Interviewer: The target is an AsnC family transcriptional regulator from Limimaricola, possibly just one domain of it.

Target sequence: MSLPLFVQIRCKPGTTYKVADAIALKEIHSELYSTSGAFDLMVKIYVPEGEDIGMYLNEHLMGIEGIERTLTTQTFRVF

Starting nanobody, numbered sequentially along the chain: QVQLVESGGGLVQAGGSLKVSCAASGRSSSNLPMAWFRQAPGKEREFVSGINVYGFAHYADSVKGRFTISRDNTKNTVSLQMDSLKPEDTAVYYCAALGRGRLLGRKPERYDYWGQGTQVTVSS

Folding the sequences together gives this model.
């Protein structure tokens, strides 16, 4: 049973909805939110069991045009 | 209450170009997120291209660089310019739309409004 990652995404000015569409079109997210504060989007991702987390994110998320930076939070336990 | 009408399909030689258009009408039909899907015989509808309310375009990998989606808000029309056409592009092309606050998606089930489709045939 896999645990989710939470990735916060800061987008270049004016590109948040472009990035959000790209994430939705890749179908990698379980949930996707627009957020306030230091980041513009929050995405919940379940990485397939056995996949390298870093390679998965690099392949599916980091190539999206408009992303300035990300902060990935790995989870250890659901209560 | 949104109605979508495609036009511009036809027969074209491989390597040629064709433009299909989708006019939106009806209540609350202004400036919606819109997409083109296509369906070849015996296959499922697949996402081709989409354009959001801000004018950002997205493309399936198979058409990237050959197809260009554009929007004319004064005519409430979305068009797909298809260049360098291949026999594999032969399909019925459907226009689809979502409510304004929604994101584009690859799955046809995500879309609320559909046109009747227009046939595009690319001969070799």

Designer: All structures and binding effects here come from computed models of the complex, not from measurements.

Interviewer: The binder's CDR3 residue Arg106 rests against the target's Leu25 and Glu27 and hydrogen-bonds to the Leu25 backbone. Does Arg106→Pro weaken or strengthen binding?

Designer: It strengthens predicted binding, so this becomes the working design. Proline loses the hydrogen bond but keeps both packing contacts, and the binder's Lys107 gains a salt bridge with Glu27. The ring may hold the loop in a favorable shape.

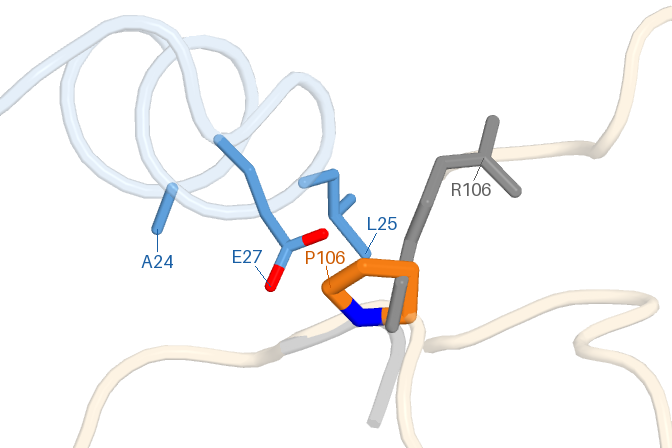
Arg106→Pro near target Ala24, Leu25 and Glu27, with the old side chain gray, the new one orange and target residues blue. Here and below, any dashes link polar atoms that lie close in one sampled model; the text goes by what most predictions agree on, which may be fewer bonds.

Interviewer: In CDR2, Tyr54 lies against target Tyr17, and Phe56 against target Lys18. Would Tyr54→Phe with Phe56→Gln make the binder hold any differently?

Designer: Yes, more strongly in the model, and both are kept. Phe54 still meets Tyr17, while Gln56 keeps the Lys18 contact and adds hydrogen bonds to the backbone of target Gly14 and Lys18. Those bonds may help, though the substitutions aren't separated.

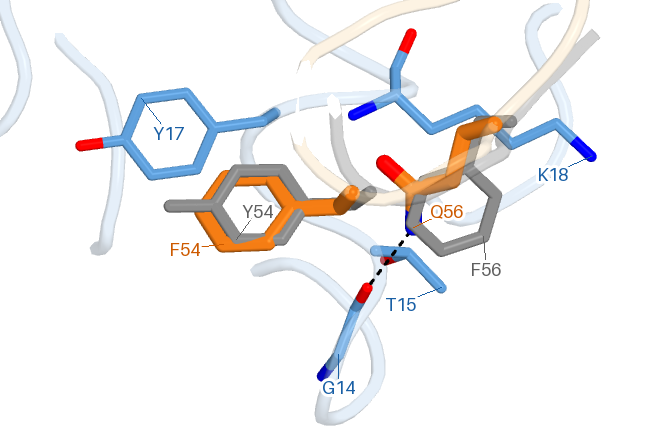
Tyr54→Phe and Phe56→Gln beside target Gly14, Tyr17 and Lys18.

Interviewer: In CDR3, Leu103 covers target Ala20 and Ala24, while Gly105 grazes target Leu25. Does Leu103→Phe with Gly105→Ser enhance binding?

Designer: No, predicted binding falls sharply. Phe103 contacts Tyr17 and Ala20 but leaves Ala24, and Ser105 still only grazes Leu25. An aromatic ring may fit the small alanine patch poorly.

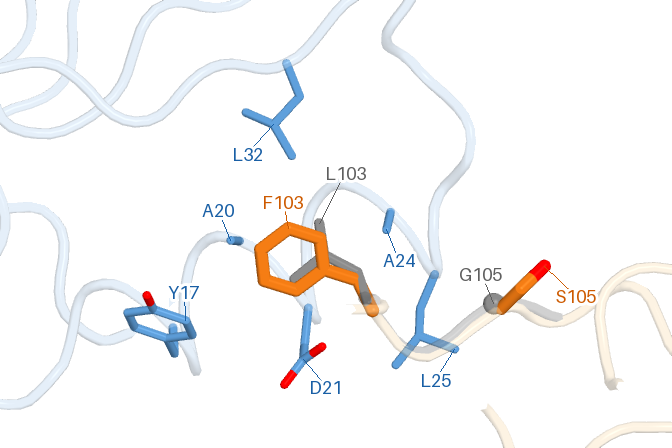
Leu103→Phe and Gly105→Ser with target Tyr17, Ala20, Ala24 and Leu25.

Interviewer: Phe54 sits on target Tyr17, and Pro106 on target Leu25 and Glu27. Will Phe54→Leu plus Pro106→Tyr let the binder engage more strongly?

Designer: No, the prediction is far weaker, and the binder has no reliable placement from which to read contacts. Losing the aromatic contact, the loop constraint or both could be responsible.

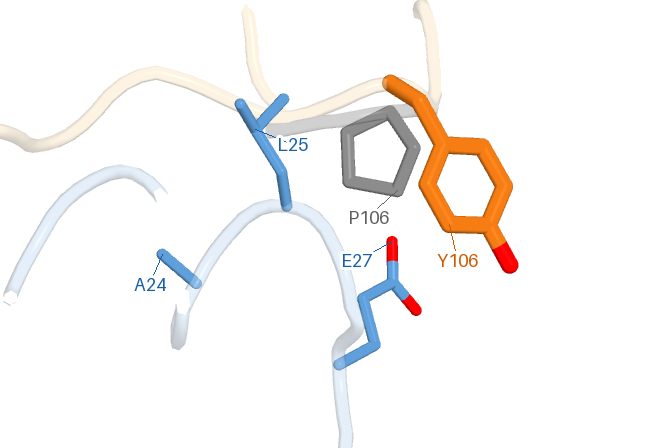
Pro106→Tyr near target Ala24, Leu25 and Glu27.

Interviewer: Leu104 in CDR3 nestles against target Asp21 and Leu25, with a backbone hydrogen bond to Asp21. Is binding preserved, improved or reduced after Leu104→Thr, paired with Phe54→Ala at the Tyr17 contact?

Designer: Greatly reduced, by prediction, and the model again settles on no trustworthy arrangement. Both substitutions shrink hydrophobic side chains, which probably removes too much packing.

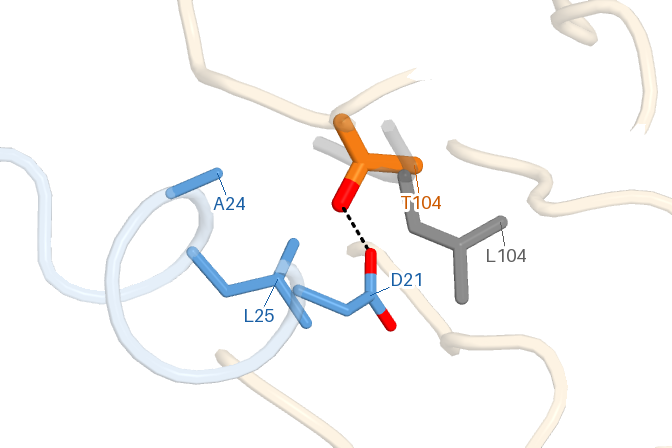
Leu104→Thr near target Asp21, Ala24 and Leu25.

Interviewer: His58 in CDR2 touches target Lys18, Asp21, Ala22 and Leu25. How does His58→Gln, with Gly105→Ser at the edge of Leu25, change affinity?

Designer: It probably raises it, and both join the working design. Gln58 hydrogen-bonds to the Lys18 backbone while packing against the other three. Ser105 adds no contact, so the flexible amide is the likelier contributor, though it isn't isolated. Serine's presence here also casts suspicion on Phe103 for the earlier loss.

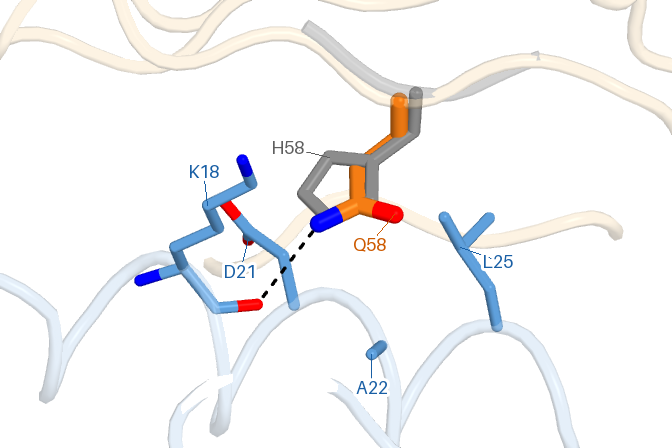
His58→Gln among target Lys18, Asp21, Ala22 and Leu25.

Interviewer: Ser28 in CDR1 has no lasting contact with the target. Does Ser28→Thr weaken or strengthen binding?

Designer: Neither; predicted binding is about steady. Threonine makes no lasting contact either, so its extra methyl presumably has nothing to meet. Ser28 stays.

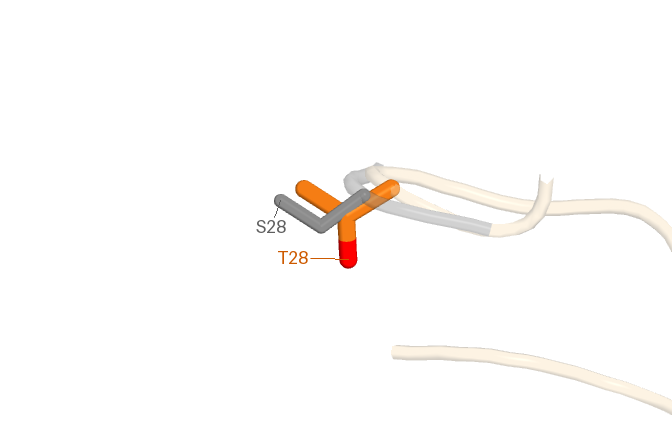
Ser28→Thr, with no target residue close enough to be drawn.

Interviewer: Gln56 bonds to the target backbone at Gly14 and Lys18, and Leu103 spans target Ala20 and Ala24. Would Gln56→His with Leu103→Val make any difference?

Designer: Yes, modelled binding is weaker. His56 still touches Lys18 but keeps only the Gly14 hydrogen bond, and the shorter Val103 reaches only Ala24. Either loss could matter.

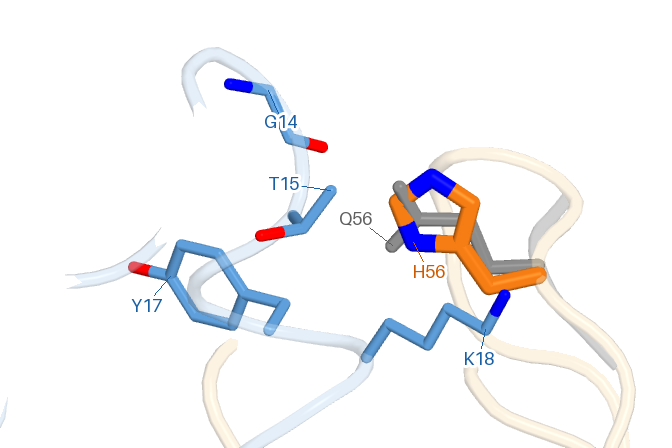
Gln56→His beside target Gly14, Tyr17 and Lys18.

Interviewer: Ser105 brushes target Leu25, and Asp112, also in CDR3, has no regular target contact. Does Ser105→Arg with Asp112→Ala enhance binding?

Designer: Yes, it enhances predicted binding, and both are carried forward. Arg105 only skims target Ala24, Leu25, Glu27 and His29, and Ala112 stays out of contact, so contacts explain little. Both make the binder more positive, which may suit the target's acidic Asp21 and Glu27.

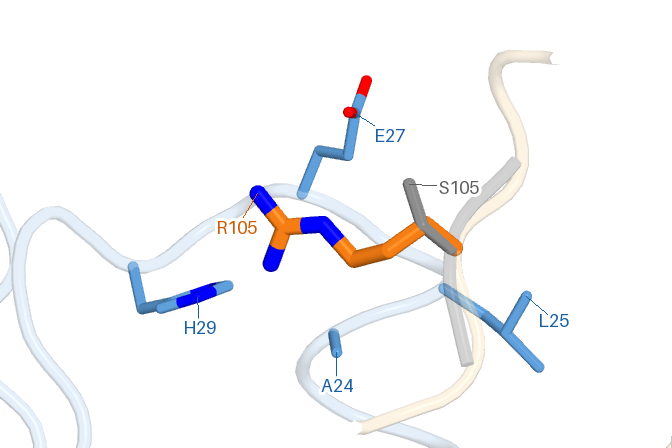
Ser105→Arg near target Ala24, Leu25, Glu27 and His29.

Interviewer: Pro106 leans on target Leu25 and Glu27. Will Pro106→Thr let the binder engage more strongly?

Designer: No, less strongly in the prediction. Threonine packs against Leu25 and hydrogen-bonds to Glu27, but that apparently doesn't make up for losing proline's backbone constraint.

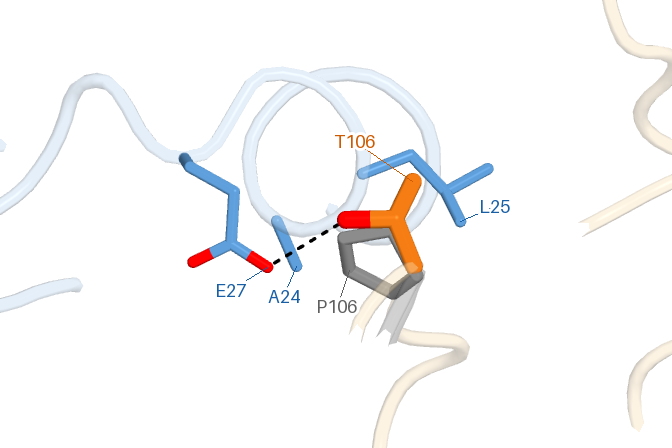
Pro106→Thr beside target Ala24, Leu25 and Glu27.

Interviewer: Phe54 contacts target Tyr17, and Leu104 contacts target Asp21 and Leu25. Is binding preserved, improved or reduced following Phe54→Asn and Leu104→Phe?

Designer: Much reduced in the model. Asn54 hardly reaches Tyr17. Phe104 retains leucine's contacts, but the binder's Gln56 loses its hydrogen bond to Lys18, and Lys107 its salt bridge with Glu27. Lost aromatic packing or added bulk may shift the whole fit.

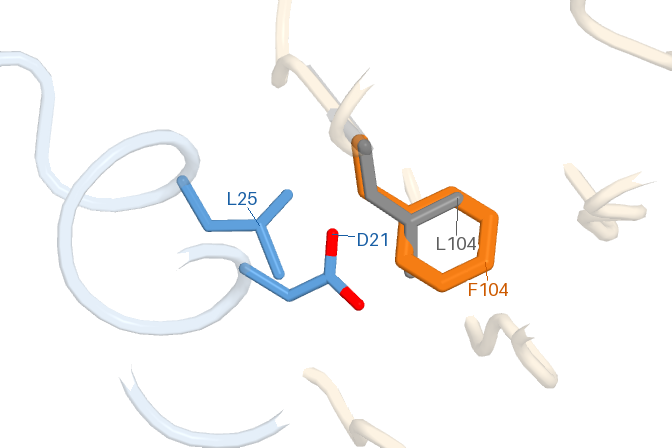
Leu104→Phe against target Asp21 and Leu25.

Interviewer: Ala57 in CDR2 just brushes target Lys18. How does Ala57→Thr, with Pro106→Tyr at the Leu25 and Glu27 contact, change affinity?

Designer: It probably lowers it a great deal. Thr57 remains marginal, while Tyr106 packs against target Leu25 and Lys26. Binder residues 104 and 106 form backbone hydrogen bonds with Leu25, Arg105 meets Glu27, and Arg110 forms a salt bridge with it, but Gln58 leaves Ala22. CDR3 seems to rearrange, and the added contacts don't explain the decline.

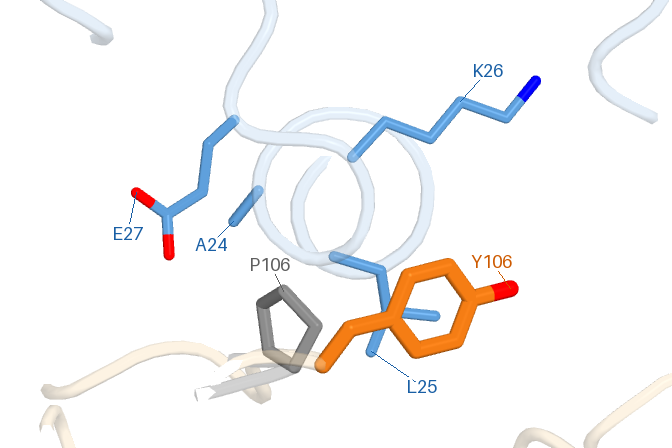
Pro106→Tyr with target Leu25, Lys26 and Glu27.

Interviewer: Gln56 hydrogen-bonds to the backbone of target Gly14 and Lys18. Does Gln56→Glu weaken or strengthen binding?

Designer: It weakens predicted binding. Glutamate keeps the packing and hydrogen bond with Lys18, forms no salt bridge, and loses Gly14. An amide can both donate and accept hydrogen bonds, whereas a carboxylate only accepts, which may be the difference.

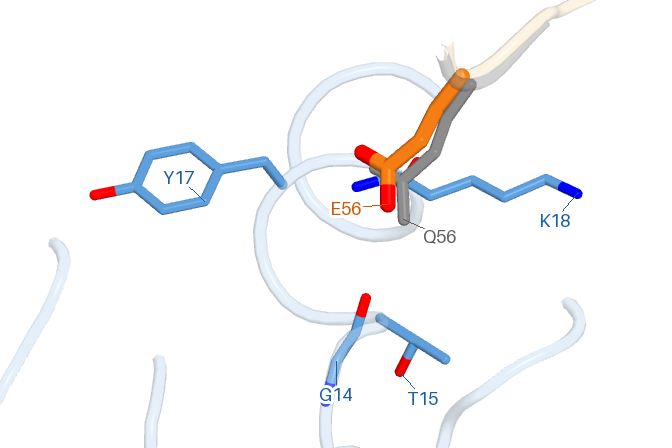
Gln56→Glu beside target Gly14, Tyr17 and Lys18.

Interviewer: Arg105 skims target Ala24, Leu25, Glu27 and His29, next to Pro106 on Leu25 and Glu27. Would Arg105→Lys with Pro106→Ile alter binding?

Designer: Yes, it is expected to be weaker. Lys105 brushes only Leu25. Ile106 keeps proline's contacts, yet the binder's Lys107 loses its salt bridge with Glu27. Preserving charge and hydrophobicity seems insufficient, perhaps because loop shape matters too.

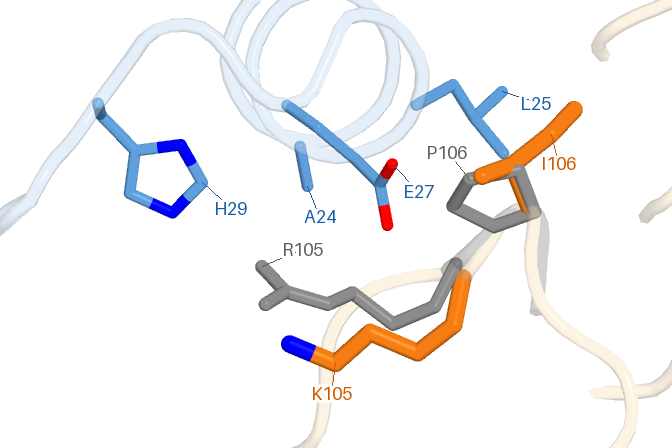
Arg105→Lys and Pro106→Ile near target Ala24, Leu25, Glu27 and His29.

Interviewer: Gln56 has its two hydrogen bonds to the target backbone, and Arg105 its light contacts around target Leu25. Does Gln56→Asp with Arg105→Ser enhance binding?

Designer: No, it reduces predicted binding. Asp56 still touches Lys18 but makes neither hydrogen bond, and Ser105 grazes only Leu25. Shorter reach and a more negative binder could both contribute.

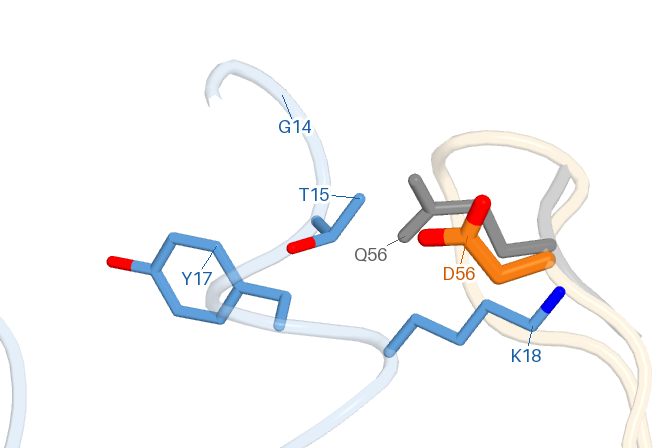
Gln56→Asp near target Gly14, Tyr17 and Lys18.

Interviewer: Leu104 packs against target Asp21 and Leu25 and bonds to Asp21 through its backbone. Will Leu104→Ser alone let the binder engage more strongly?

Designer: No, far less strongly by prediction, with no dependable binding position. Serine has the same backbone, so leucine's hydrophobic side chain is probably what anchors this loop.

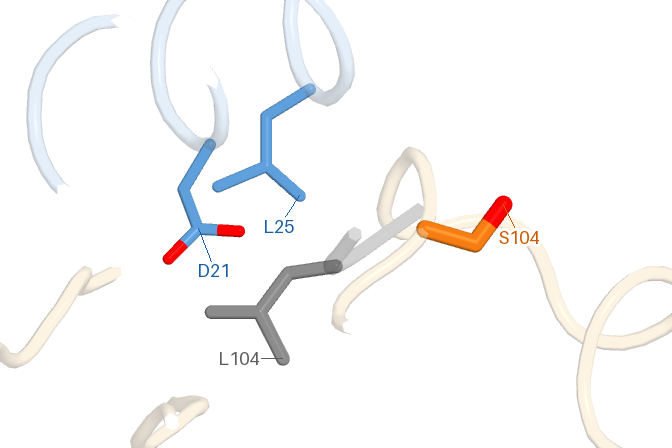
Leu104→Ser near target Asp21 and Leu25, with the variant laid onto the earlier design's pose.

Interviewer: Phe54 rests on target Tyr17, and Gln56 bonds to target Gly14 and Lys18. Is binding preserved, improved or reduced with Phe54→Glu and Gln56→Tyr?

Designer: Reduced, the model says. Glu54 scarcely contacts Tyr17, and Tyr56 packs against Lys18 but hydrogen-bonds only to Gly14. Both the lost ring contact and the lost bond may count.

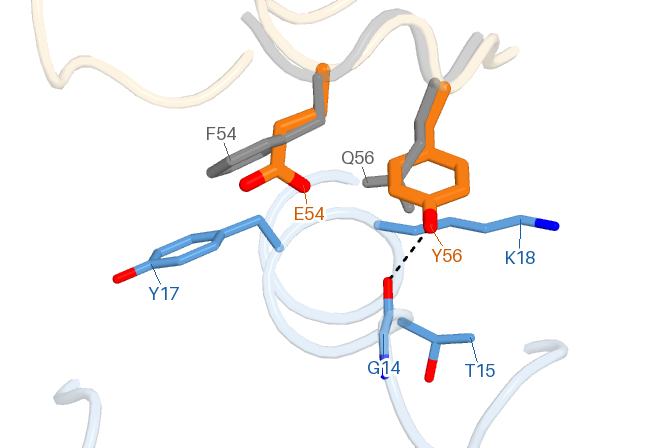
Phe54→Glu and Gln56→Tyr beside target Gly14, Tyr17 and Lys18.

Interviewer: Arg105 and Pro106 both lie by target Leu25 and Glu27. How do Arg105→Asp and Pro106→Arg change affinity?

Designer: They probably lower it substantially. Arg106 regains its hydrogen bond to the Leu25 backbone, but Asp105 puts a negative charge near Glu27, and the binder's Lys107 loses its salt bridge. Repulsion plausibly compounds the loss of proline.

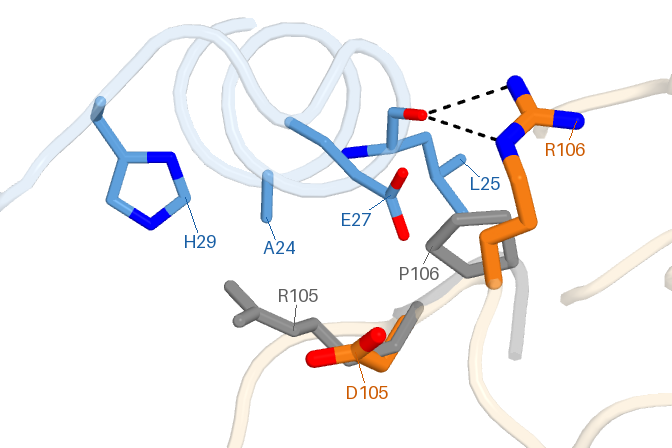
Arg105→Asp and Pro106→Arg near target Leu25, Glu27 and His29.

Interviewer: Met34 in CDR1 makes no steady target contact, while Gln56 engages target Gly14 and Lys18. Does Met34→Tyr with Gln56→Gly weaken or strengthen binding?

Designer: It weakens computed binding. Neither new residue holds a contact with the target. Removing glutamine's hydrogen bonds is the simplest explanation, though Tyr34 could act indirectly.

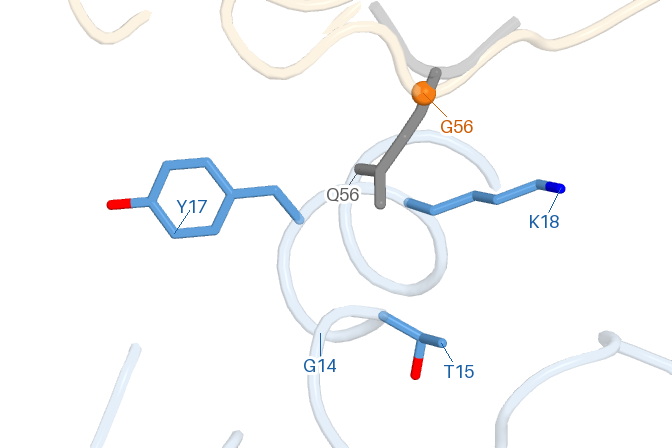
Gln56→Gly near target Gly14, Tyr17 and Lys18.

Interviewer: Which design comes out best overall?

Designer: The one carrying Tyr54→Phe, Phe56→Gln, His58→Gln, Gly105→Arg (by way of serine), Arg106→Pro and Asp112→Ala. It is predicted to bind far better than the start, with a confidently modelled interface.

Its sequence is: QVQLVESGGGLVQAGGSLKVSCAASGRSSSNLPMAWFRQAPGKEREFVSGINVFGQAQYADSVKGRFTISRDNTKNTVSLQMDSLKPEDTAVYYCAALGRGRLLRPKPERYAYWGQGTQVTVSS

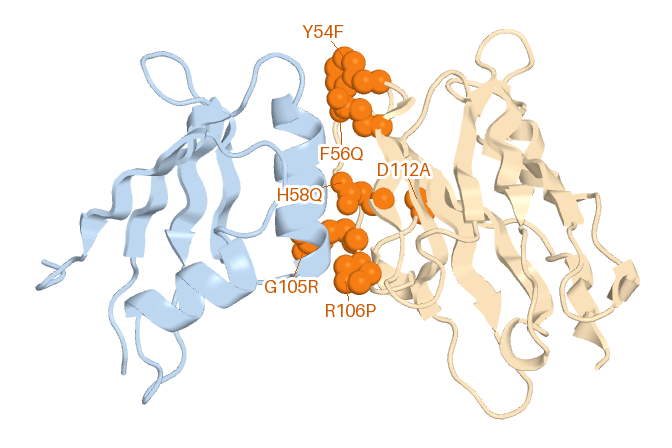
The whole final complex, with the target pale blue, the binder pale orange and side chains that differ from the start as orange spheres.

Interviewer: What does this target want from a binder?

Designer: The predictions favor hydrophobic cover for its helix from Tyr17 to Leu25. On the binder, that means an aromatic ring at 54 against Tyr17, leucine at 103 over Ala20 and Ala24, and leucine at 104 against Asp21 and Leu25. Of those three, only 104 is changed alone. Framework Phe47 on Leu25 and the Asn52 hydrogen bond to Asp21 also belong to the interface, but are never varied.

They also favor glutamines at 56 and 58 to reach the target's backbone, proline at 106, and positive charge near Glu27, from Lys107 and perhaps Arg105. They argue against shrinking or enlarging the two leucines, replacing the proline, and putting acidic side chains at 56 or 105.